# A nanobody against a pyridoxamine 5'-phosphate oxidase N-terminal domain-containing protein

The nanobody covers a mixed surface of aromatic, proline and charged residues on its target, a pyridoxamine 5'-phosphate oxidase N-terminal domain-containing protein. All structures and effects on binding described here are computed, not measured in a laboratory.

Target sequence: MTVIPETHRDLLEKPSIWHVATVGPNGEPQVSPVWADYDGTHIRFPHKIGRQKWRNLNRNNQVALSATDPENPERYLEIRGALVEWETEGAVEFLDQMAKKYWGQDEFPREHVGRLEDRITAVVKAEYCTTMG

Starting nanobody: EVQLVESGGGVVQPGGSLRLSCAASGFPVKYAALYWYRQAAGIERELIASIINEKYINYVDSVKGRFTISRDNSENTMYLQMNSLRAEDTGLYYCAAQEFIDDDDGSRFVRYWGQGTLVTVSS

The predicted pose of the binder on its target:
Amino acid sequence: MTVIPETHRDLLEKPSIWHVATVGPNGEPQVSPVWADYDGTHIRFPHKIGRQKWRNLNRNNQVALSATDPENPERYLEIRGALVEWETEGAVEFLDQMAKKYWGQDEFPREHVGRLEDRITAVVKAEYCTTMG
Amino acid sequence: EVQLVESGGGVVQPGGSLRLSCAASGFPVKYAALYWYRQAAGIERELIASIINEKYINYVDSVKGRFTISRDNSENTMYLQMNSLRAEDTGLYYCAAQEFIDDDDGSRFVRYWGQGTLVTVSS
């Protein structure tokens, strides 16, 4: 059983902009947008080693994600959960999947990938949700 | 530097058609969500059409069926085809783009605006 309600699961399928909140070393919040996808079990978003979310989540794995519906800004899904894994294998392939989802392009621009060894995918387990709309 | 330049506005009779163009420079339109807004006198600027990608195109009810948003990635240009124009379609039309940037400084969204092109529907 997943905590993500069937009524709002489409927000993880469509190209919604997910704002991901993490907790800094002094308890301060940080939030910024990511692309994300859902496989029925976990939420994934692409990232890079050394960025602030990577540092924050390695220290405190609590995470929240929120997106409004790109077709109806008064409808939203908020997900609270935890990072359970960083995946390094297939990270560029996941970026390409995200470029297809969000841009309709087969590949993420190679000039923006950076160092291959730094590309990773955050894997998040949803623990509870709130909705509107 | 990034620019969006609208063109194709003008004066047209009710029931007529216009095609607005929005030429982009400084970024590829294929990597951006694209939007048309309009602003009638005394009213807040309103979103009327969006294209996130070819599968996610949206319109407000007042223009649905009459207006078509599209883009041409090879020309780096977005369009708004406006058919069956009505007096209430009169206003200043703006294109906008939202680019997702993911580089060594992190991921972020940047929004760009055009200067607007005037559409007047009058008999």

Numbering runs sequentially along each chain, without an antibody scheme. Replaced residues belong to the binder, and their contact partners to the target.

## Step 1: D103Y/G106R/S107I

In CDR3, the D103 backbone hydrogen-bonds to target R51, G106 grazes R51, and S107 grazes P33 and R51. Replacing all three brings a large predicted gain, and the variant is carried forward.

Y103 keeps the backbone bond, adds another to R119 and packs against H112. R106 stays peripheral, I107 brushes P33, V34, H47 and R51, and binder F100 shifts onto I17, P33 and V34. Better nonpolar coverage may help, though this step singles out no replacement.

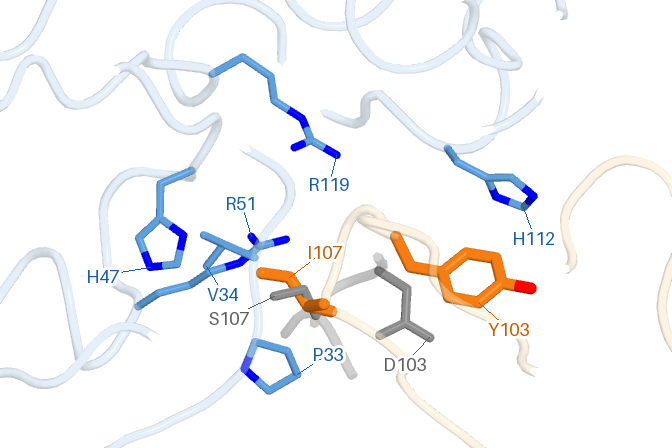
D103Y and S107I near target P33, R51, H112 and R119, with old side chains gray, new ones orange and target residues blue. In every panel, a dashed line is a polar contact in that particular model; the description keeps to bonds found in a majority of the models.

## Step 2: F100M/D104Y

F100 lies against target I17, P33, V34, W35 and Y102. D104 forms a salt bridge with K48, makes backbone bonds to K48 and H112, and touches G114. Predicted binding is reduced, so the step 1 design stays.

M100 retains only its backbone bond to W103, while Y104 rests on K48 and G114 without the polar links. Lost aromatic packing and lost charge pairing could each contribute.

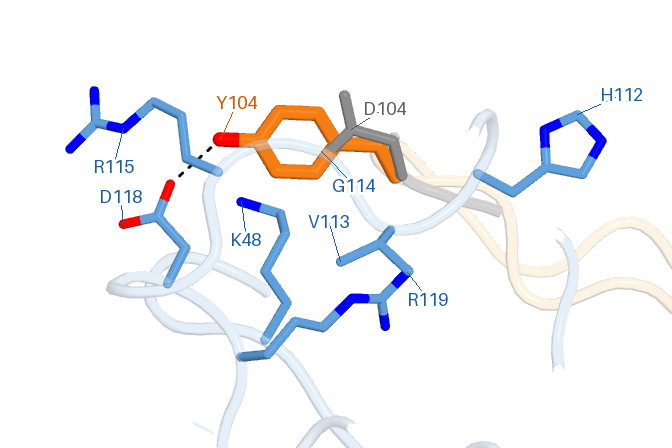
D104Y beside target K48, H112 and G114.

## Step 3: I101A/Y103D/R106G

I101 touches target W103, Y103 contacts R51, H112 and R119, and R106 skims R51. This variant is far less likely to bind, by the model, and is dropped.

No reliable complex emerges. Alanine may be too short to cover the target's tryptophan, but the other replacements complicate that reading.

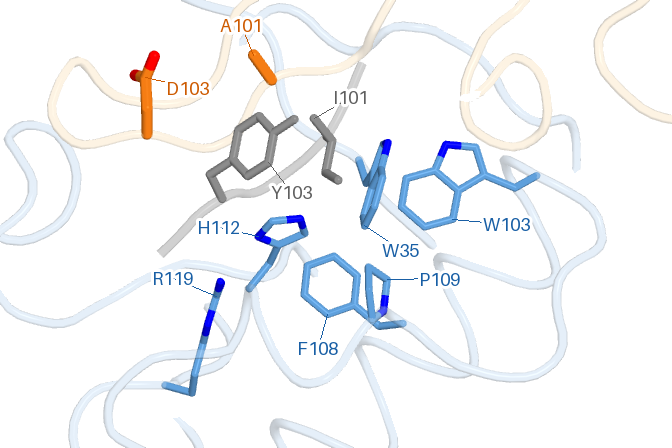
Y103D and I101A, laid onto the earlier design's pose, near target W103, H112 and R119.

## Step 4: N53Y/F100S/Y103W

N53, in CDR2, hydrogen-bonds to the backbone of target K101 and touches W103. F100 covers the nonpolar patch around W35, and Y103 leans on H112. The combination underperforms heavily in silico and is set aside.

Its placement is uncertain. Serine plausibly leaves the patch uncovered, and either larger ring might crowd its surroundings.

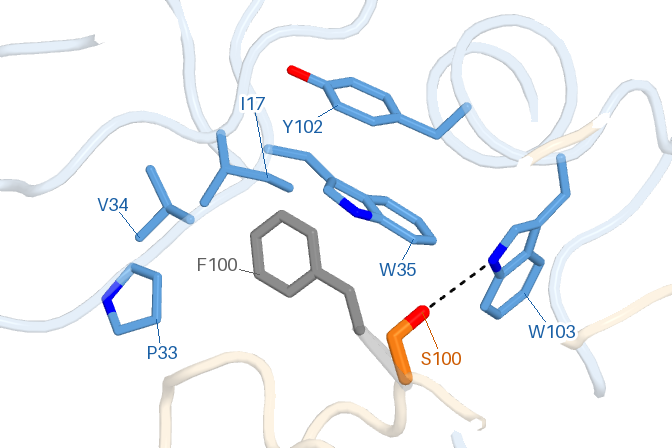
F100S near target I17, P33, V34 and W35.

## Step 5: Y103T/D104E

Y103 bonds through its backbone to target R51 and R119, while D104 pairs with K48. Predicted binding is essentially unchanged, and the step 1 design is retained.

T103 still contacts R51 and H112, but not R119. E104 keeps the backbone bonds to K48 and H112 without the salt bridge, and binder I101 gains contact with H112. These positions may work largely through their main chain.

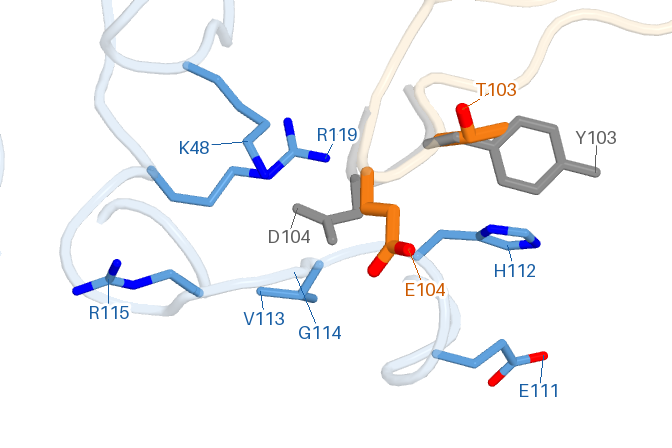
D104E and Y103T near target K48, H112 and R119.

## Step 6: E54V/I107T

E54, in CDR2, has no stable partner, and I107 lightly touches target P33, V34, H47 and R51. The result is a large predicted loss, and neither replacement is kept.

With no dependable structure, contacts cannot explain it. Threonine offers less nonpolar surface, while valine might disturb CDR2.

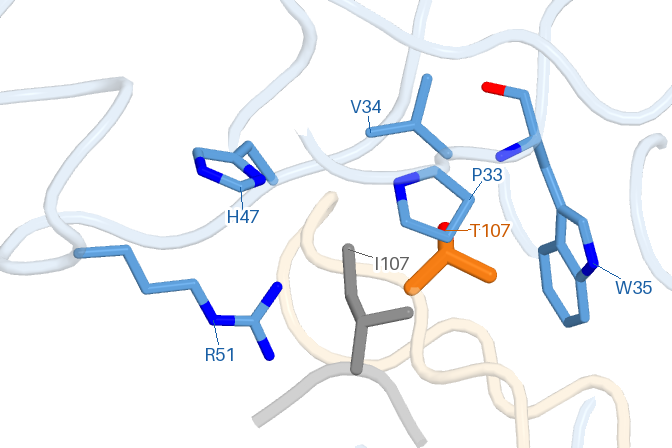
I107T, laid onto the earlier design's pose, beside target P33, V34, H47 and R51.

## Step 7: F100I/F109G

Both CDR3 phenylalanines meet target I17 and P33, and F100 extends to V34, W35 and Y102. Replacing them is predicted to diminish binding sharply, so both stay.

The model finds no convincing arrangement. Removing both rings probably strips the cover from this patch, and glycine may also loosen the loop.

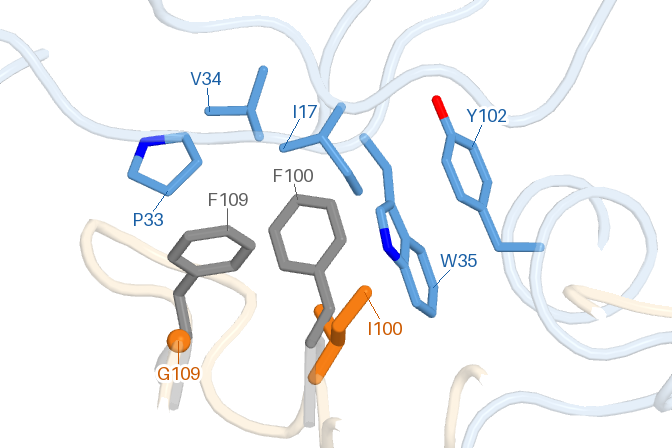
F100I and F109G by target I17, P33 and W35.

## Step 8: D102E/D105E/F109L

In CDR3, D102 forms salt bridges with target R51 and R119, makes a backbone bond to R119 and touches F108. D105 grazes R51, and F109 covers I17 and P33. Predicted binding is greatly reduced, and the variant is discarded.

E102 keeps only the salt bridges, E105 stays marginal, and L109 reaches just P33. Binder Y103 loses its bond to R51, and D104 its K48 salt bridge and H112 bond. The longer acid at 102 may push the loop out of register.

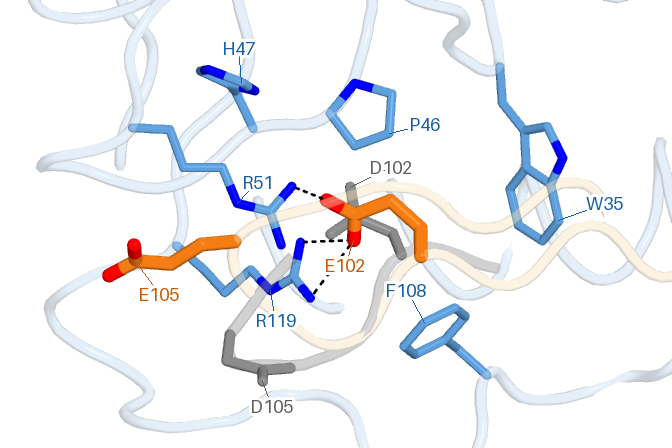
D102E and D105E near target R51, F108 and R119.

## Step 9: Y31W/I52T/E54W

Y31, in CDR1, makes a backbone bond to target W103 and rests on W103 and P109. In CDR2, I52 sits against P15 and P70, while E54 lacks a steady contact. By the model, the variant is much less likely to bind, and it goes no further.

No trustworthy pose is available. Tryptophan may be too bulky at either site, or threonine too polar for the prolines.

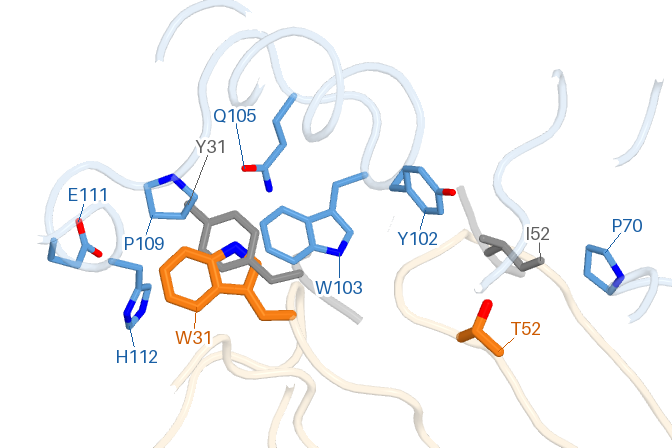
Y31W and I52T near target P70, W103 and P109.

## Step 10: D102Y/F109L

D102 pairs with target R51 and R119, and F109 lies on I17 and P33. A large predicted loss follows, leaving the best design so far in place.

Y102 touches only F108, and L109 merely skims I17. New polar contacts, including binder N58 to target E71 and binder D104 to target R51, apparently cannot offset the missing charge at 102 and thinner packing elsewhere.

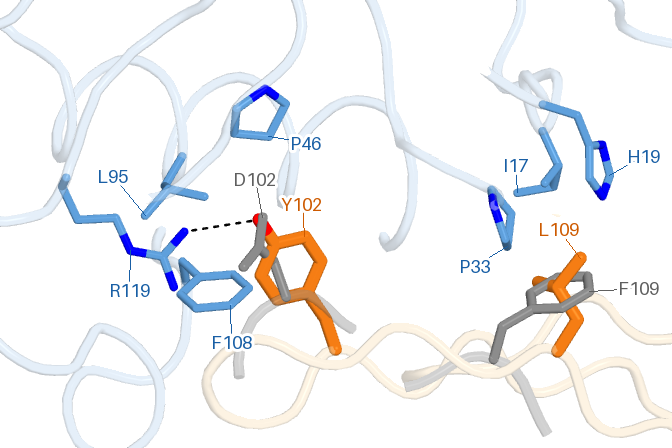
D102Y and F109L near target I17, P33, F108 and R119.

## Step 11: F100S/D102Y

F100 occupies the patch around target W35, while D102 engages the arginines. This pair underperforms by a wide margin in silico and is not retained.

S100 scarcely reaches W35 and W103. Y102 packs against W35, P46 and F108 and bonds to the P46 backbone, but the salt bridges at 102 vanish, as do several backbone bonds elsewhere. A ring here seems a poor substitute for a ring at 100 and an acid at 102.

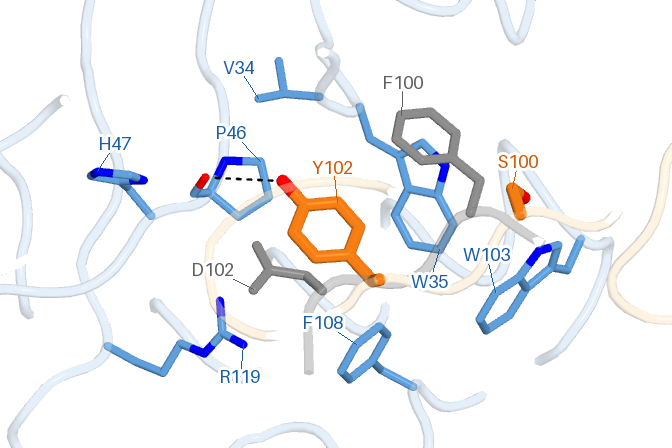
D102Y and F100S among target W35, P46, W103 and F108.

## Step 12: Y103D/R106G

Y103 touches target H112 and bonds through its backbone to R51 and R119, while R106 brushes R51. Predicted binding is improved, making this the best design so far.

D103 keeps the R51 and H112 contacts, G106 remains marginal, and binder F100 trades I17, P33 and V34 for W103. A more negative loop plausibly suits this basic region.

Only S107I now separates the design from the start, so it accounts for the net predicted gain. Likewise, the step 3 variant differs from this one only by I101A, which explains that predicted loss.

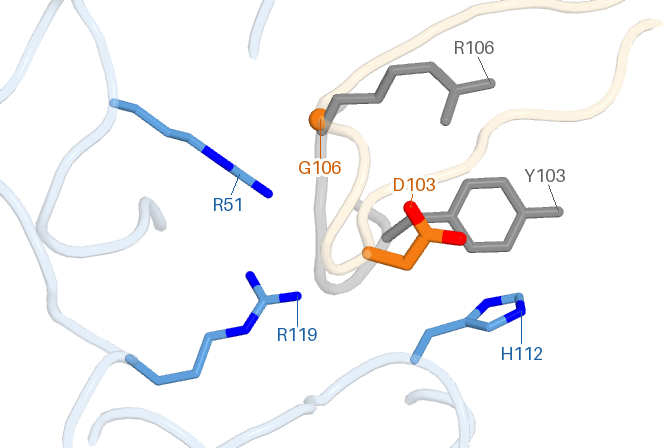
Y103D and R106G near target R51, H112 and R119.

## Step 13: D102E/I107A

D102 contacts target R51, R119 and F108, and I107 borders P33, V34, H47 and R51. The replacements are predicted to diminish binding greatly, so the step 12 design stands.

E102 preserves the salt bridges and leans on R51, but loses F108 and the backbone bond to R119. A107 brushes only P33 and R51. Charge alone may be insufficient at 102, although the smaller residue at 107 could share the blame.

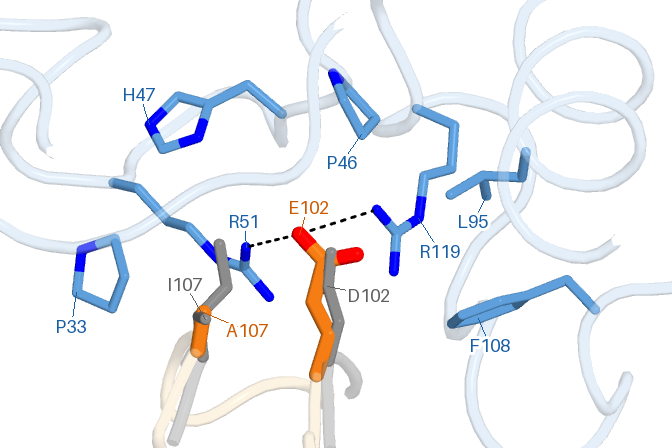
D102E and I107A near target P33, R51, F108 and R119.

## Step 14: D103Y/G106I

D103 contacts target R51 and H112, while G106 just reaches R51. This variant is far less likely to bind, by the model, and is rejected.

Neither new residue holds a steady contact, and binder D102 loses target F108. Since tyrosine at 103 is accommodated in step 1, suspicion falls on I106, whose branched side chain may hinder a turn that glycine and arginine allow.

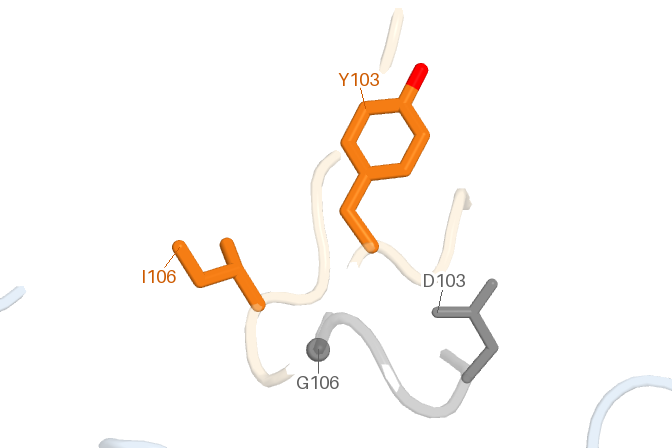
D103Y and G106I, with the old binder laid onto the new pose and no target residue close enough to draw.

## Step 15: Y31V/D102V

Y31 lies against target W103, Q105 and P109, and D102 pairs with R51 and R119. The predicted loss is large, and both original residues stay.

The complex cannot be placed reliably. Valine supplies neither a broad ring nor a charge, so either replacement could be responsible.

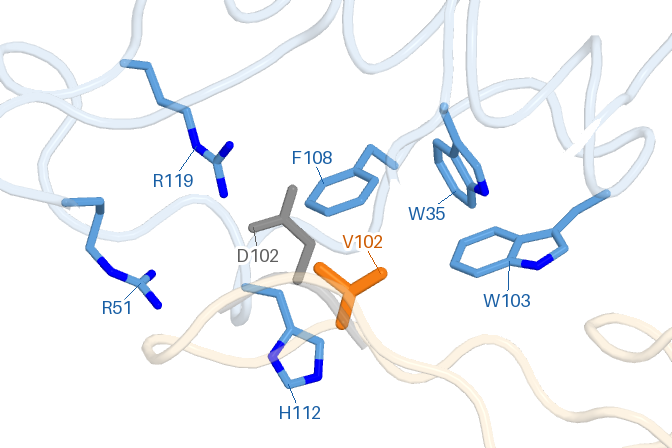
D102V near target R51, F108 and R119.

## Step 16: D105G/F109L

D105 has no lasting contact, and F109 rests on target I17 and P33. The pair is predicted to boost binding and is carried forward.

G105 also lacks a partner, and L109 touches only P33. Binder F100 exchanges target W103 for I17, and binder N58 gains a hydrogen bond and packing with E71. Glycine may relax the turn or ease repulsion among the loop's acids, though neither replacement is tested alone. Leucine's acceptance here suggests that position 102 drives the predicted losses in steps 8 and 10.

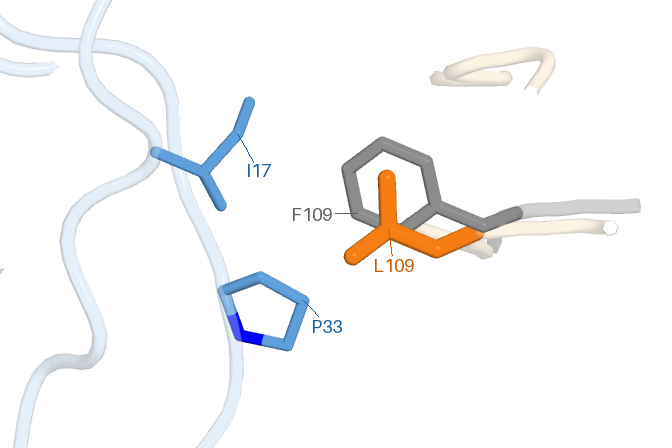
F109L beside target I17 and P33.

## The final design: D105G/S107I/F109L

The step 16 design is the best overall and far outperforms the start in silico, with a confidently modelled interface.

Final sequence: EVQLVESGGGVVQPGGSLRLSCAASGFPVKYAALYWYRQAAGIERELIASIINEKYINYVDSVKGRFTISRDNSENTMYLQMNSLRAEDTGLYYCAAQEFIDDDGGIRLVRYWGQGTLVTVSS

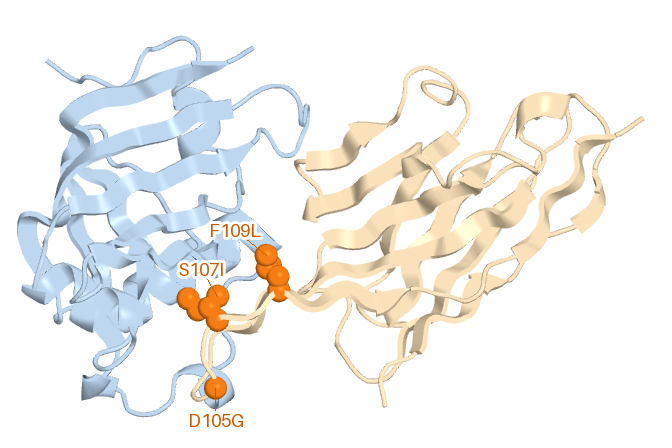
The final complex, with the target pale blue, the binder pale orange and side chains that differ from the start as orange spheres.

## What this target wants

The predictions favor a CDR3 that combines precisely placed charge with nonpolar packing. Aspartate at 102 meets target R51 and R119, phenylalanine at 100 covers the patch around target W35, and isoleucines at 101 and 107 lie by target W103 and P33. The isoleucines have the cleanest support, since the other preferences rest on combined replacements.

Binder positions 103 and 104 tolerate some variation, with aspartates in the best design. Glycine suits 105 and 106, and leucine serves at 109 in that setting. Outside CDR3, the predictions favor keeping Y31 and N53 against target W103, and I52 against target P15 and P70.

They disfavor lengthening or neutralizing the acid at 102, removing the ring at 100, shrinking either CDR3 isoleucine, and placing a branched side chain such as isoleucine at 106.